# Varying a nanobody against a Lentilactobacillus HicB antitoxin

The target is a HicB-family protein from Lentilactobacillus, the antitoxin component of a toxin-antitoxin system. The site considered here spans several beta strands, their neighboring loops and one side of a helix.

Target sequence: MKRQKNIVIYPAVFDPDVGGINVTFPDVPEAITFGKNDNDAAYYANDVLGLVLANRKNLPKSSTVKDIKLTDGQYVVMIAVDLDEAKKKIKSPTVRKNTTIPADLDEKAREAGINFSEVLTEALKDKLDE

Starting binder, a 121-residue nanobody: QVQLVESGGGVVQPGRSLRLSCAASGFIFYQHIMGWYRQAPGKQRELVARIASVGGPANYADSVKGRFTISRDNSKNTMYLQMNSLKPEDTAVYYCAAEGYTKDPKKHEHWGQGTQVTVSS

The two are predicted to dock like this:
Amino acid sequence: MKRQKNIVIYPAVFDPDVGGINVTFPDVPEAITFGKNDNDAAYYANDVLGLVLANRKNLPKSSTVKDIKLTDGQYVVMIAVDLDEAKKKIKSPTVRKNTTIPADLDEKAREAGINFSEVLTEALKDKLDE
Amino acid sequence: QVQLVESGGGVVQPGRSLRLSCAASGFIFYQHIMGWYRQAPGKQRELVARIASVGGPANYADSVKGRFTISRDNSKNTMYLQMNSLKPEDTAVYYCAAEGYTKDPKKHEHWGQGTQVTVSS
Repeated sequence: MKRQKNIVIYPAVFDPDVGGINVTFPDVPEAITFGKNDNDAAYYANDVLGLVLANRKNLPKSSTVKDIKLTDGQYVVMIAVDLDEAKKKIKSPTVRKNTTIPADLDEKAREAGINFSEVLTEALKDKLDE
Repeated sequence: QVQLVESGGGVVQPGRSLRLSCAASGFIFYQHIMGWYRQAPGKQRELVARIASVGGPANYADSVKGRFTISRDNSKNTMYLQMNSLKPEDTAVYYCAAEGYTKDPKKHEHWGQGTQVTVSS
């Protein structure tokens, strides 16, 4: 079921510094990033959190915002990530496959500008329910 | 014991390339923002590039944008700096650094001993 949402939410600590904002996650020590401003930092916070958590079997417990100890200038931003979408972003090595298709289908696909590798990849993902 | 060891420096002609490496040990490498800094004689140490722990956003000093590329391989505890189109003003000792999150940089900031890069005719 591709409609089922797998959303997790963790507090990030944003720490302004000269030239940018450093981002850490109290509950996910592997997830460390930065950005130029709040929006940029939030974008990369989502990206790194998803990358770190997408294939993890056991997810850490999310801290309560009021229990997070902050120093001067720091603030909490709640970061939500769709783990199913994060898994799609993890690139796999590619391999070359030689295959054959009907000649008329080949001609039509070429005239339509279809990328054969992309179509094959998406079709396989659909068959594997990914 | 924390160790950061730079390598790959040398003397090259303008327009050429070098690739620096920084091998890290003694701390949890993937939990740190890593950076390259440089210091020319008589000048203050300046940031060259920073790279996030995972996911790979990078910031560059304006003077090196488009010419230098920072990267890291967390499985090898190693950070790299690819330096293309080198100029005489890039001449400096280059340092790798592990940047901490904490307000007290002395607890979490680690530096290598540096590697010399000289760009001259």

Residues are numbered sequentially along each chain, not by an antibody scheme. All structures and effects described here are computed predictions, and none has been checked by experiment.

At the start, the binder's CDR2 region supplies much of the interface, lying along the target strand I32 to F34 and reaching the helix that carries Y44, V48 and L51. CDR1 meets the same strand and the target loop at P29 and E30, while Y101 in CDR3 rests against target T24. Each round tests a change to the parent sequence, meaning the best design so far.

## Round 1: Q31->S

Binder Q31, in CDR1, rests against target P29. Relative to the parent sequence, Q31->S seems to leave predicted complex formation unaffected, and Q31 stays. Serine only grazes target P29, E30 and I32, which suggests that glutamine's closer contact contributes little.

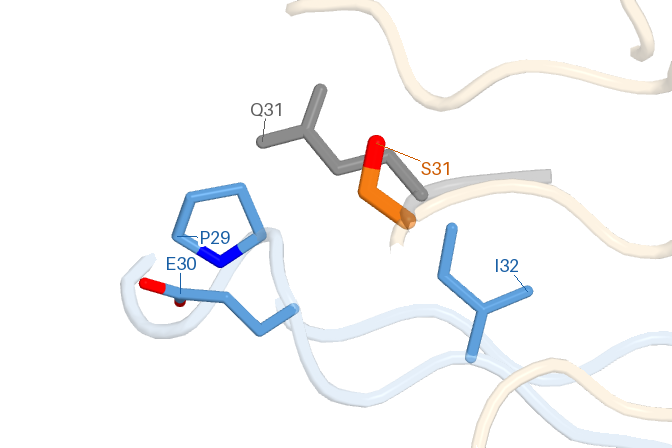
Q31->S beside target P29, E30 and I32, with the old side chain in gray, the new one in orange and target residues in blue. Here and below, any dashes link polar atoms that lie close in one sampled model; a bond that most other predictions lack is treated as absent in the text.

## Round 2: R50->H

In CDR2, binder R50 hydrogen-bonds to target N22 and lies against F34. R50->H appears to impair predicted binding severely and is dropped. The variant cannot be placed reliably on the target. Histidine probably lacks the reach to run past the aromatic ring and still donate a hydrogen bond.

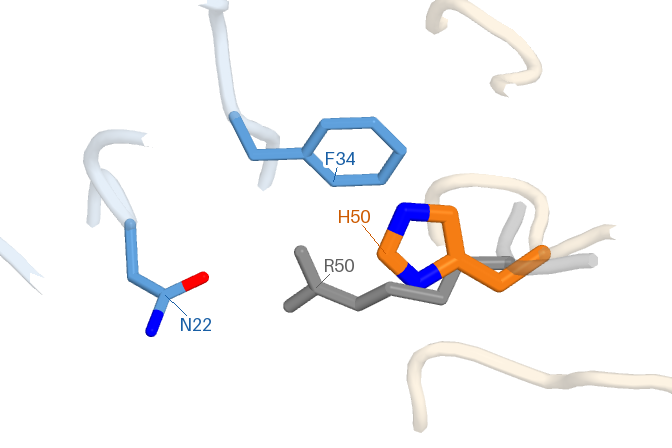
R50->H with target N22 and F34.

## Round 3: A52->L

Binder A52, also in CDR2, sits against target T33 and F34. Carrying A52->L, the binder is predicted to bind far more weakly than the parent sequence, so alanine remains. No dependable arrangement of the complex emerges, perhaps because leucine is too large for a position so close to the target strand.

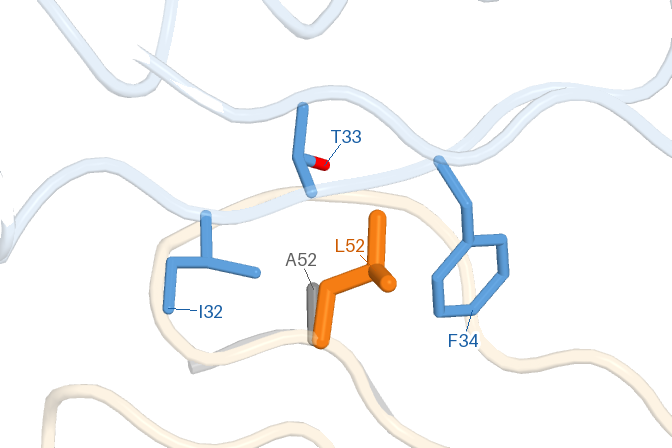
A52->L with target I32, T33 and F34.

## Round 4: K103->W

Binder K103, in CDR3, only brushes target D72. The K103->W variant is assessed here, and its computed binding is weaker than that of the parent sequence, so it is set aside. Its position on the target is uncertain. Trading a positive charge for a bulky ring may sacrifice a loose attraction to nearby acidic residues.

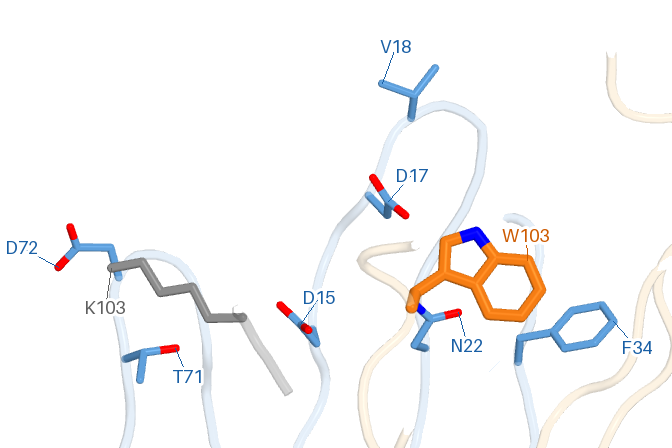
K103->W with target residues including D15, D17, T71 and D72.

## Round 5: K107->R

Further along CDR3, binder K107 has no consistent contact with the target. Relative to the parent sequence, K107->R is predicted to favor complex formation, and it is carried forward. Arginine lightly touches target T24, P29 and I32. Its broad guanidinium group keeps the charge and may meet the surface more readily, though such faint contacts are only a partial explanation.

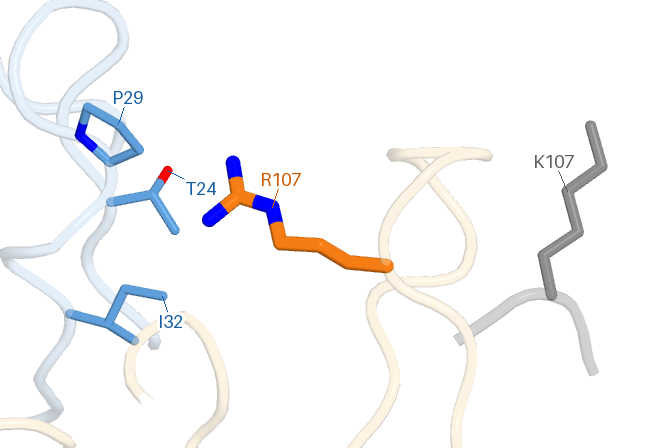
K107->R with target T24, P29 and I32.

## Round 6: V54->I

Binder V54, in CDR2, nestles against V48 and L51 of the target helix. V54->I appears to impair modelled binding, and valine is retained. Isoleucine keeps the contact with target L51 but loses V48, while binder Y101 gains contact with target N22. The extra carbon may spoil a close fit against the helix.

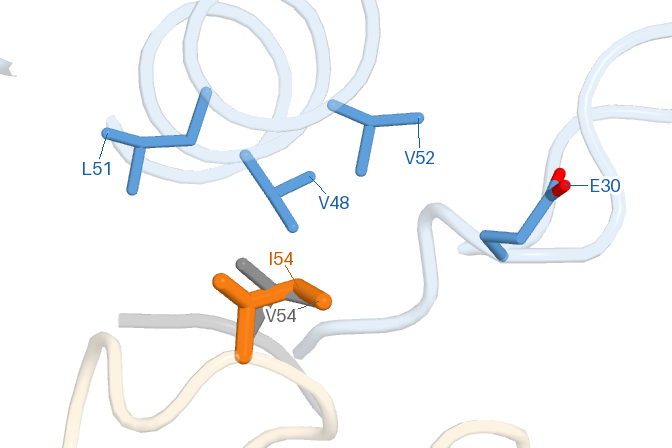
V54->I with target E30, V48, L51 and V52.

## Round 7: H108->Y

Binder H108, in CDR3, makes no lasting contact with the target. With H108->Y, the binder is expected to bind much less well than the parent sequence, which keeps its histidine. The variant has no reliable placement, and the contacts do not explain the loss. An effect on the shape of CDR3 is one possibility.

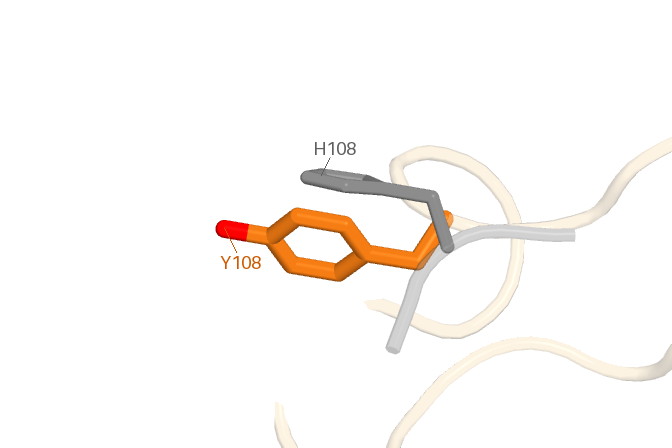
H108->Y, with no target residue near enough to be drawn.

## Round 8: S53->G

Binder S53, in CDR2, hydrogen-bonds to the backbone of target E30 and I32. It also rests against I32 and pairs with it backbone to backbone. For the S53->G variant, predicted binding is weaker than that of the parent sequence, so serine stays. The binder shifts, and glycine holds no persistent contact. Having no side chain probably both removes an anchor and loosens the loop.

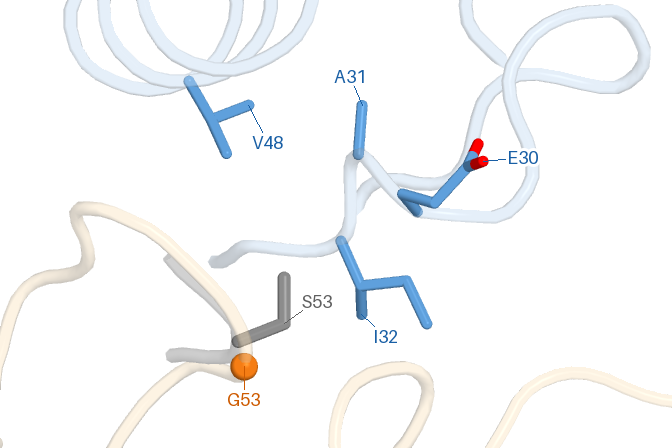
S53->G with target E30, A31, I32 and V48.

## Round 9: R107->N

Binder R107, adopted in round 5, skims target T24, P29 and I32. Compared with the parent sequence, R107->N seems to disfavor modelled complex formation, and arginine is kept. Asparagine finds no regular partner on the target, suggesting that length, positive charge or both are useful here.

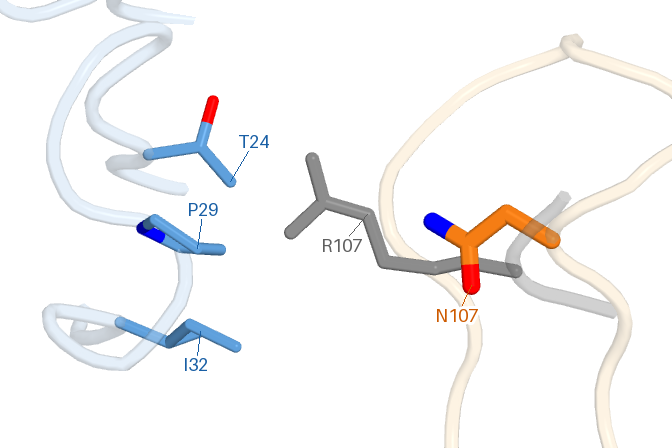
R107->N with target T24, P29 and I32.

## Round 10: A52->I

The methyl group of binder A52 lies against target T33 and F34. A52->I is predicted to impair binding greatly and is discarded. As with leucine, no trustworthy complex results. Isoleucine branches right beside the backbone, where there is probably little room.

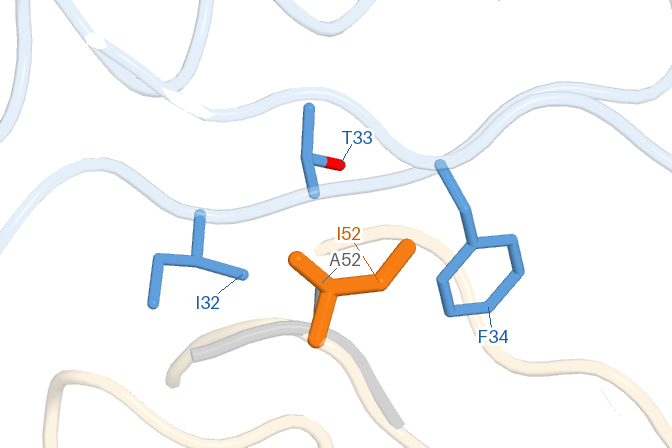
A52->I with target I32, T33 and F34.

## Round 11: A58->W

Binder A58, in CDR2, makes only glancing contact with target F34. Carrying A58->W, the binder falls far below the parent sequence in computed binding, so A58 remains. How this variant would sit is unclear. The large indole ring may disturb the neighboring binder residues P57 and N59, both part of the interface.

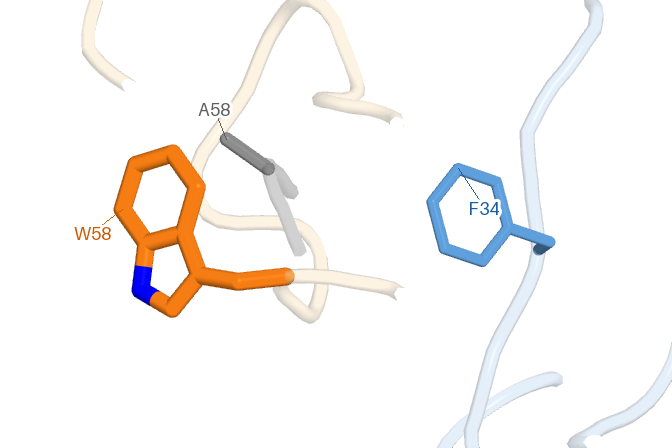
A58->W with target F34.

## Round 12: Y30->I

In CDR1, binder Y30 leans on target E30. The variant assessed here is Y30->I, and its predicted binding is stronger than that of the parent sequence, which it replaces. Isoleucine touches the same glutamate, so no new partner accounts for the gain. A compact aliphatic group may simply fit better along the glutamate's nonpolar stem.

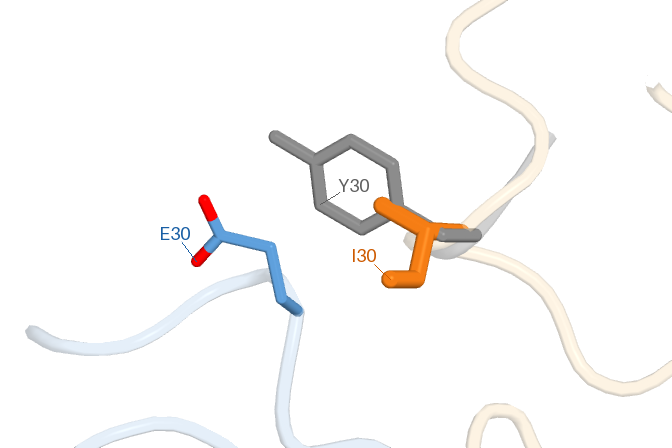
Y30->I with target E30.

## Round 13: A52->K

Binder A52 now rests against target T33. Relative to the parent sequence, A52->K is predicted to disfavor complex formation strongly, and it is rejected. Lysine reaches target F34 and Y44, but the binder moves. Binder I30 loses contact with target E30, and binder S53 loses its bond to the E30 backbone and its backbone pairing with target I32. Making room for the long side chain apparently costs the surrounding interactions.

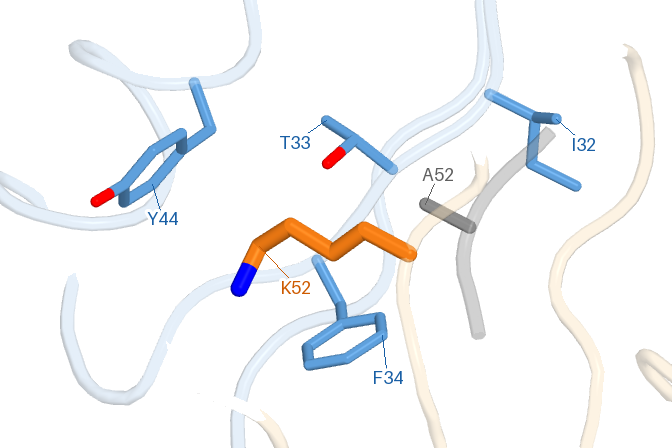
A52->K with target I32, T33, F34 and Y44.

## Round 14: P105->N

Binder P105, in CDR3, lies against target K69, and its backbone hydrogen-bonds to target Q74. P105->N appears to improve predicted binding greatly and joins the parent sequence.

Asparagine keeps the Q74 bond, contacts target V13 and hydrogen-bonds to the backbone of target K69. Elsewhere, binder I33 gains contact with target N22, binder E99 hydrogen-bonds to that same residue, and the backbone of binder G56 bonds to target T33. Binder Q31 loses a contact with target E30. Proline restricts the backbone and cannot donate a hydrogen bond, so replacing it may both add an anchor and let the wider interface settle.

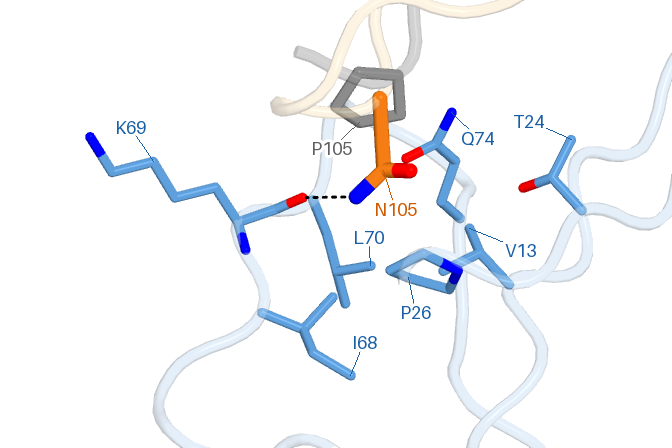
P105->N with target residues including V13, K69 and Q74.

## Round 15: A52->S

In the updated parent sequence, binder A52 still meets target T33. With A52->S, the binder is essentially unchanged in predicted binding, and alanine stays. Serine preserves the T33 contact, although binder V54 parts from target L51 and binder G56 loses its bond to target T33. Set beside leucine, isoleucine and lysine, this result points to small size as the main requirement.

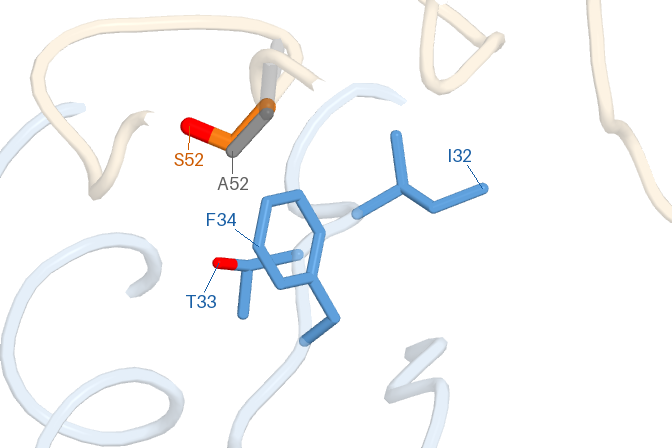
A52->S with target I32, T33 and F34.

## Round 16: S53->H

Binder S53 hydrogen-bonds to the target backbone at E30 and I32. When the S53->H variant is assessed, its computed binding is on par with that of the parent sequence, so serine is retained. Histidine instead hydrogen-bonds to target T33 and D47 and lies against Y44 and V48 in the helix. Binder V54 and G56 again lose their respective links to target L51 and T33. The new interactions seem to offset the losses, a trade that glycine could not make.

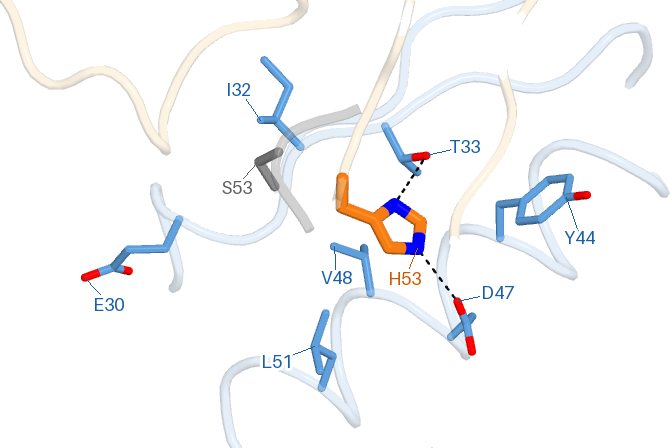
S53->H with target residues including E30, I32, T33, Y44, D47 and V48.

## Round 17: N105->S

Binder N105 touches target V13 and hydrogen-bonds with target Q74 and the K69 backbone. Relative to the parent sequence, N105->S seems to leave modelled complex formation about the same, and asparagine remains. Serine maintains the hydrogen bonds without the V13 contact, so those bonds probably matter more.

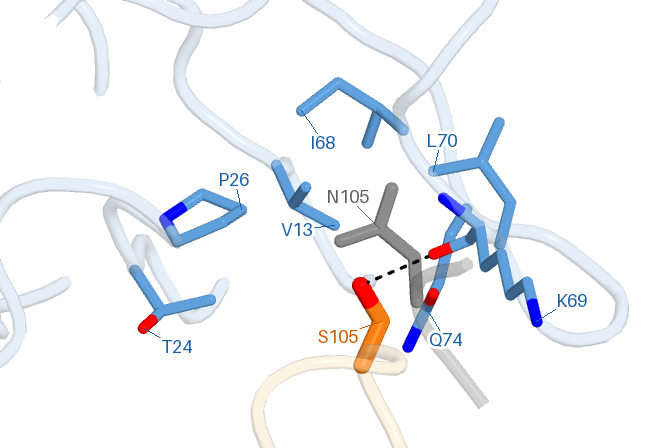
N105->S with target residues including V13, K69 and Q74.

## Round 18: D104->N

Binder D104, in CDR3, rests against target K69. D104->N appears to have no clear effect on predicted binding and is not adopted. Asparagine only brushes target K69 and T71, while binder R107 gains a salt bridge with target D15. Either the negative charge matters little or the new pairing makes up for its loss.

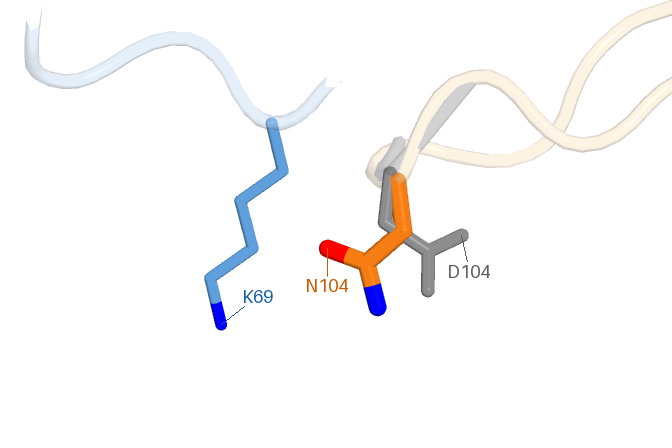
D104->N with target K69.

## The resulting design: Y30->I/P105->N/K107->R

The best design overall is the parent sequence established in round 14, which is predicted to bind far better than the starting nanobody.

Final sequence: QVQLVESGGGVVQPGRSLRLSCAASGFIFIQHIMGWYRQAPGKQRELVARIASVGGPANYADSVKGRFTISRDNSKNTMYLQMNSLKPEDTAVYYCAAEGYTKDNKRHEHWGQGTQVTVSS

Its interface is modelled with confidence. CDR1 and CDR2 hold the target from P29 to F34 and touch the helix, while CDR3 extends across the strands to the loop carrying target K69 and Q74. In this model, binder R107 forms a salt bridge with target D17, and binder Y101 hydrogen-bonds to target D15 and N22.

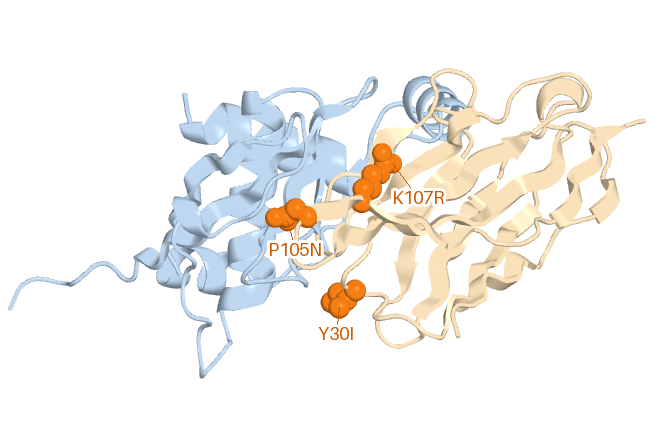
The whole final complex, with the target in pale blue, the binder in pale orange and the side chains that differ from the start as orange spheres.

## What this target wants from a binder

The predictions favor a close fit along target I32 to F34, with hydrogen bonds to target N22 from binder R50, E99 and Y101. In the binder's CDR2, they prefer long arginine over histidine at 50, a small alanine or serine at 52, and valine over isoleucine at 54. Position 53 suits a side chain that can hydrogen-bond, whether serine to the target backbone or histidine to other partners. In CDR1, isoleucine is preferred to tyrosine at 30, while 31 accepts glutamine or serine.

In CDR3, the largest predicted gain comes from a small polar residue at 105 that can bond to the backbone of target K69, with asparagine and serine serving about equally. Arginine is favored over lysine and asparagine at 107, within reach of target D15 and D17, and 104 does not need its negative charge.

The predictions argue most strongly against bulk at binder position 52, histidine at 50, tryptophan at 58 and tyrosine at 108. Glycine at 53 and tryptophan at 103 are also disfavored. Little contact with the target does not imply spare room, since large aromatic residues lower predicted binding at 58, 103 and 108 alike.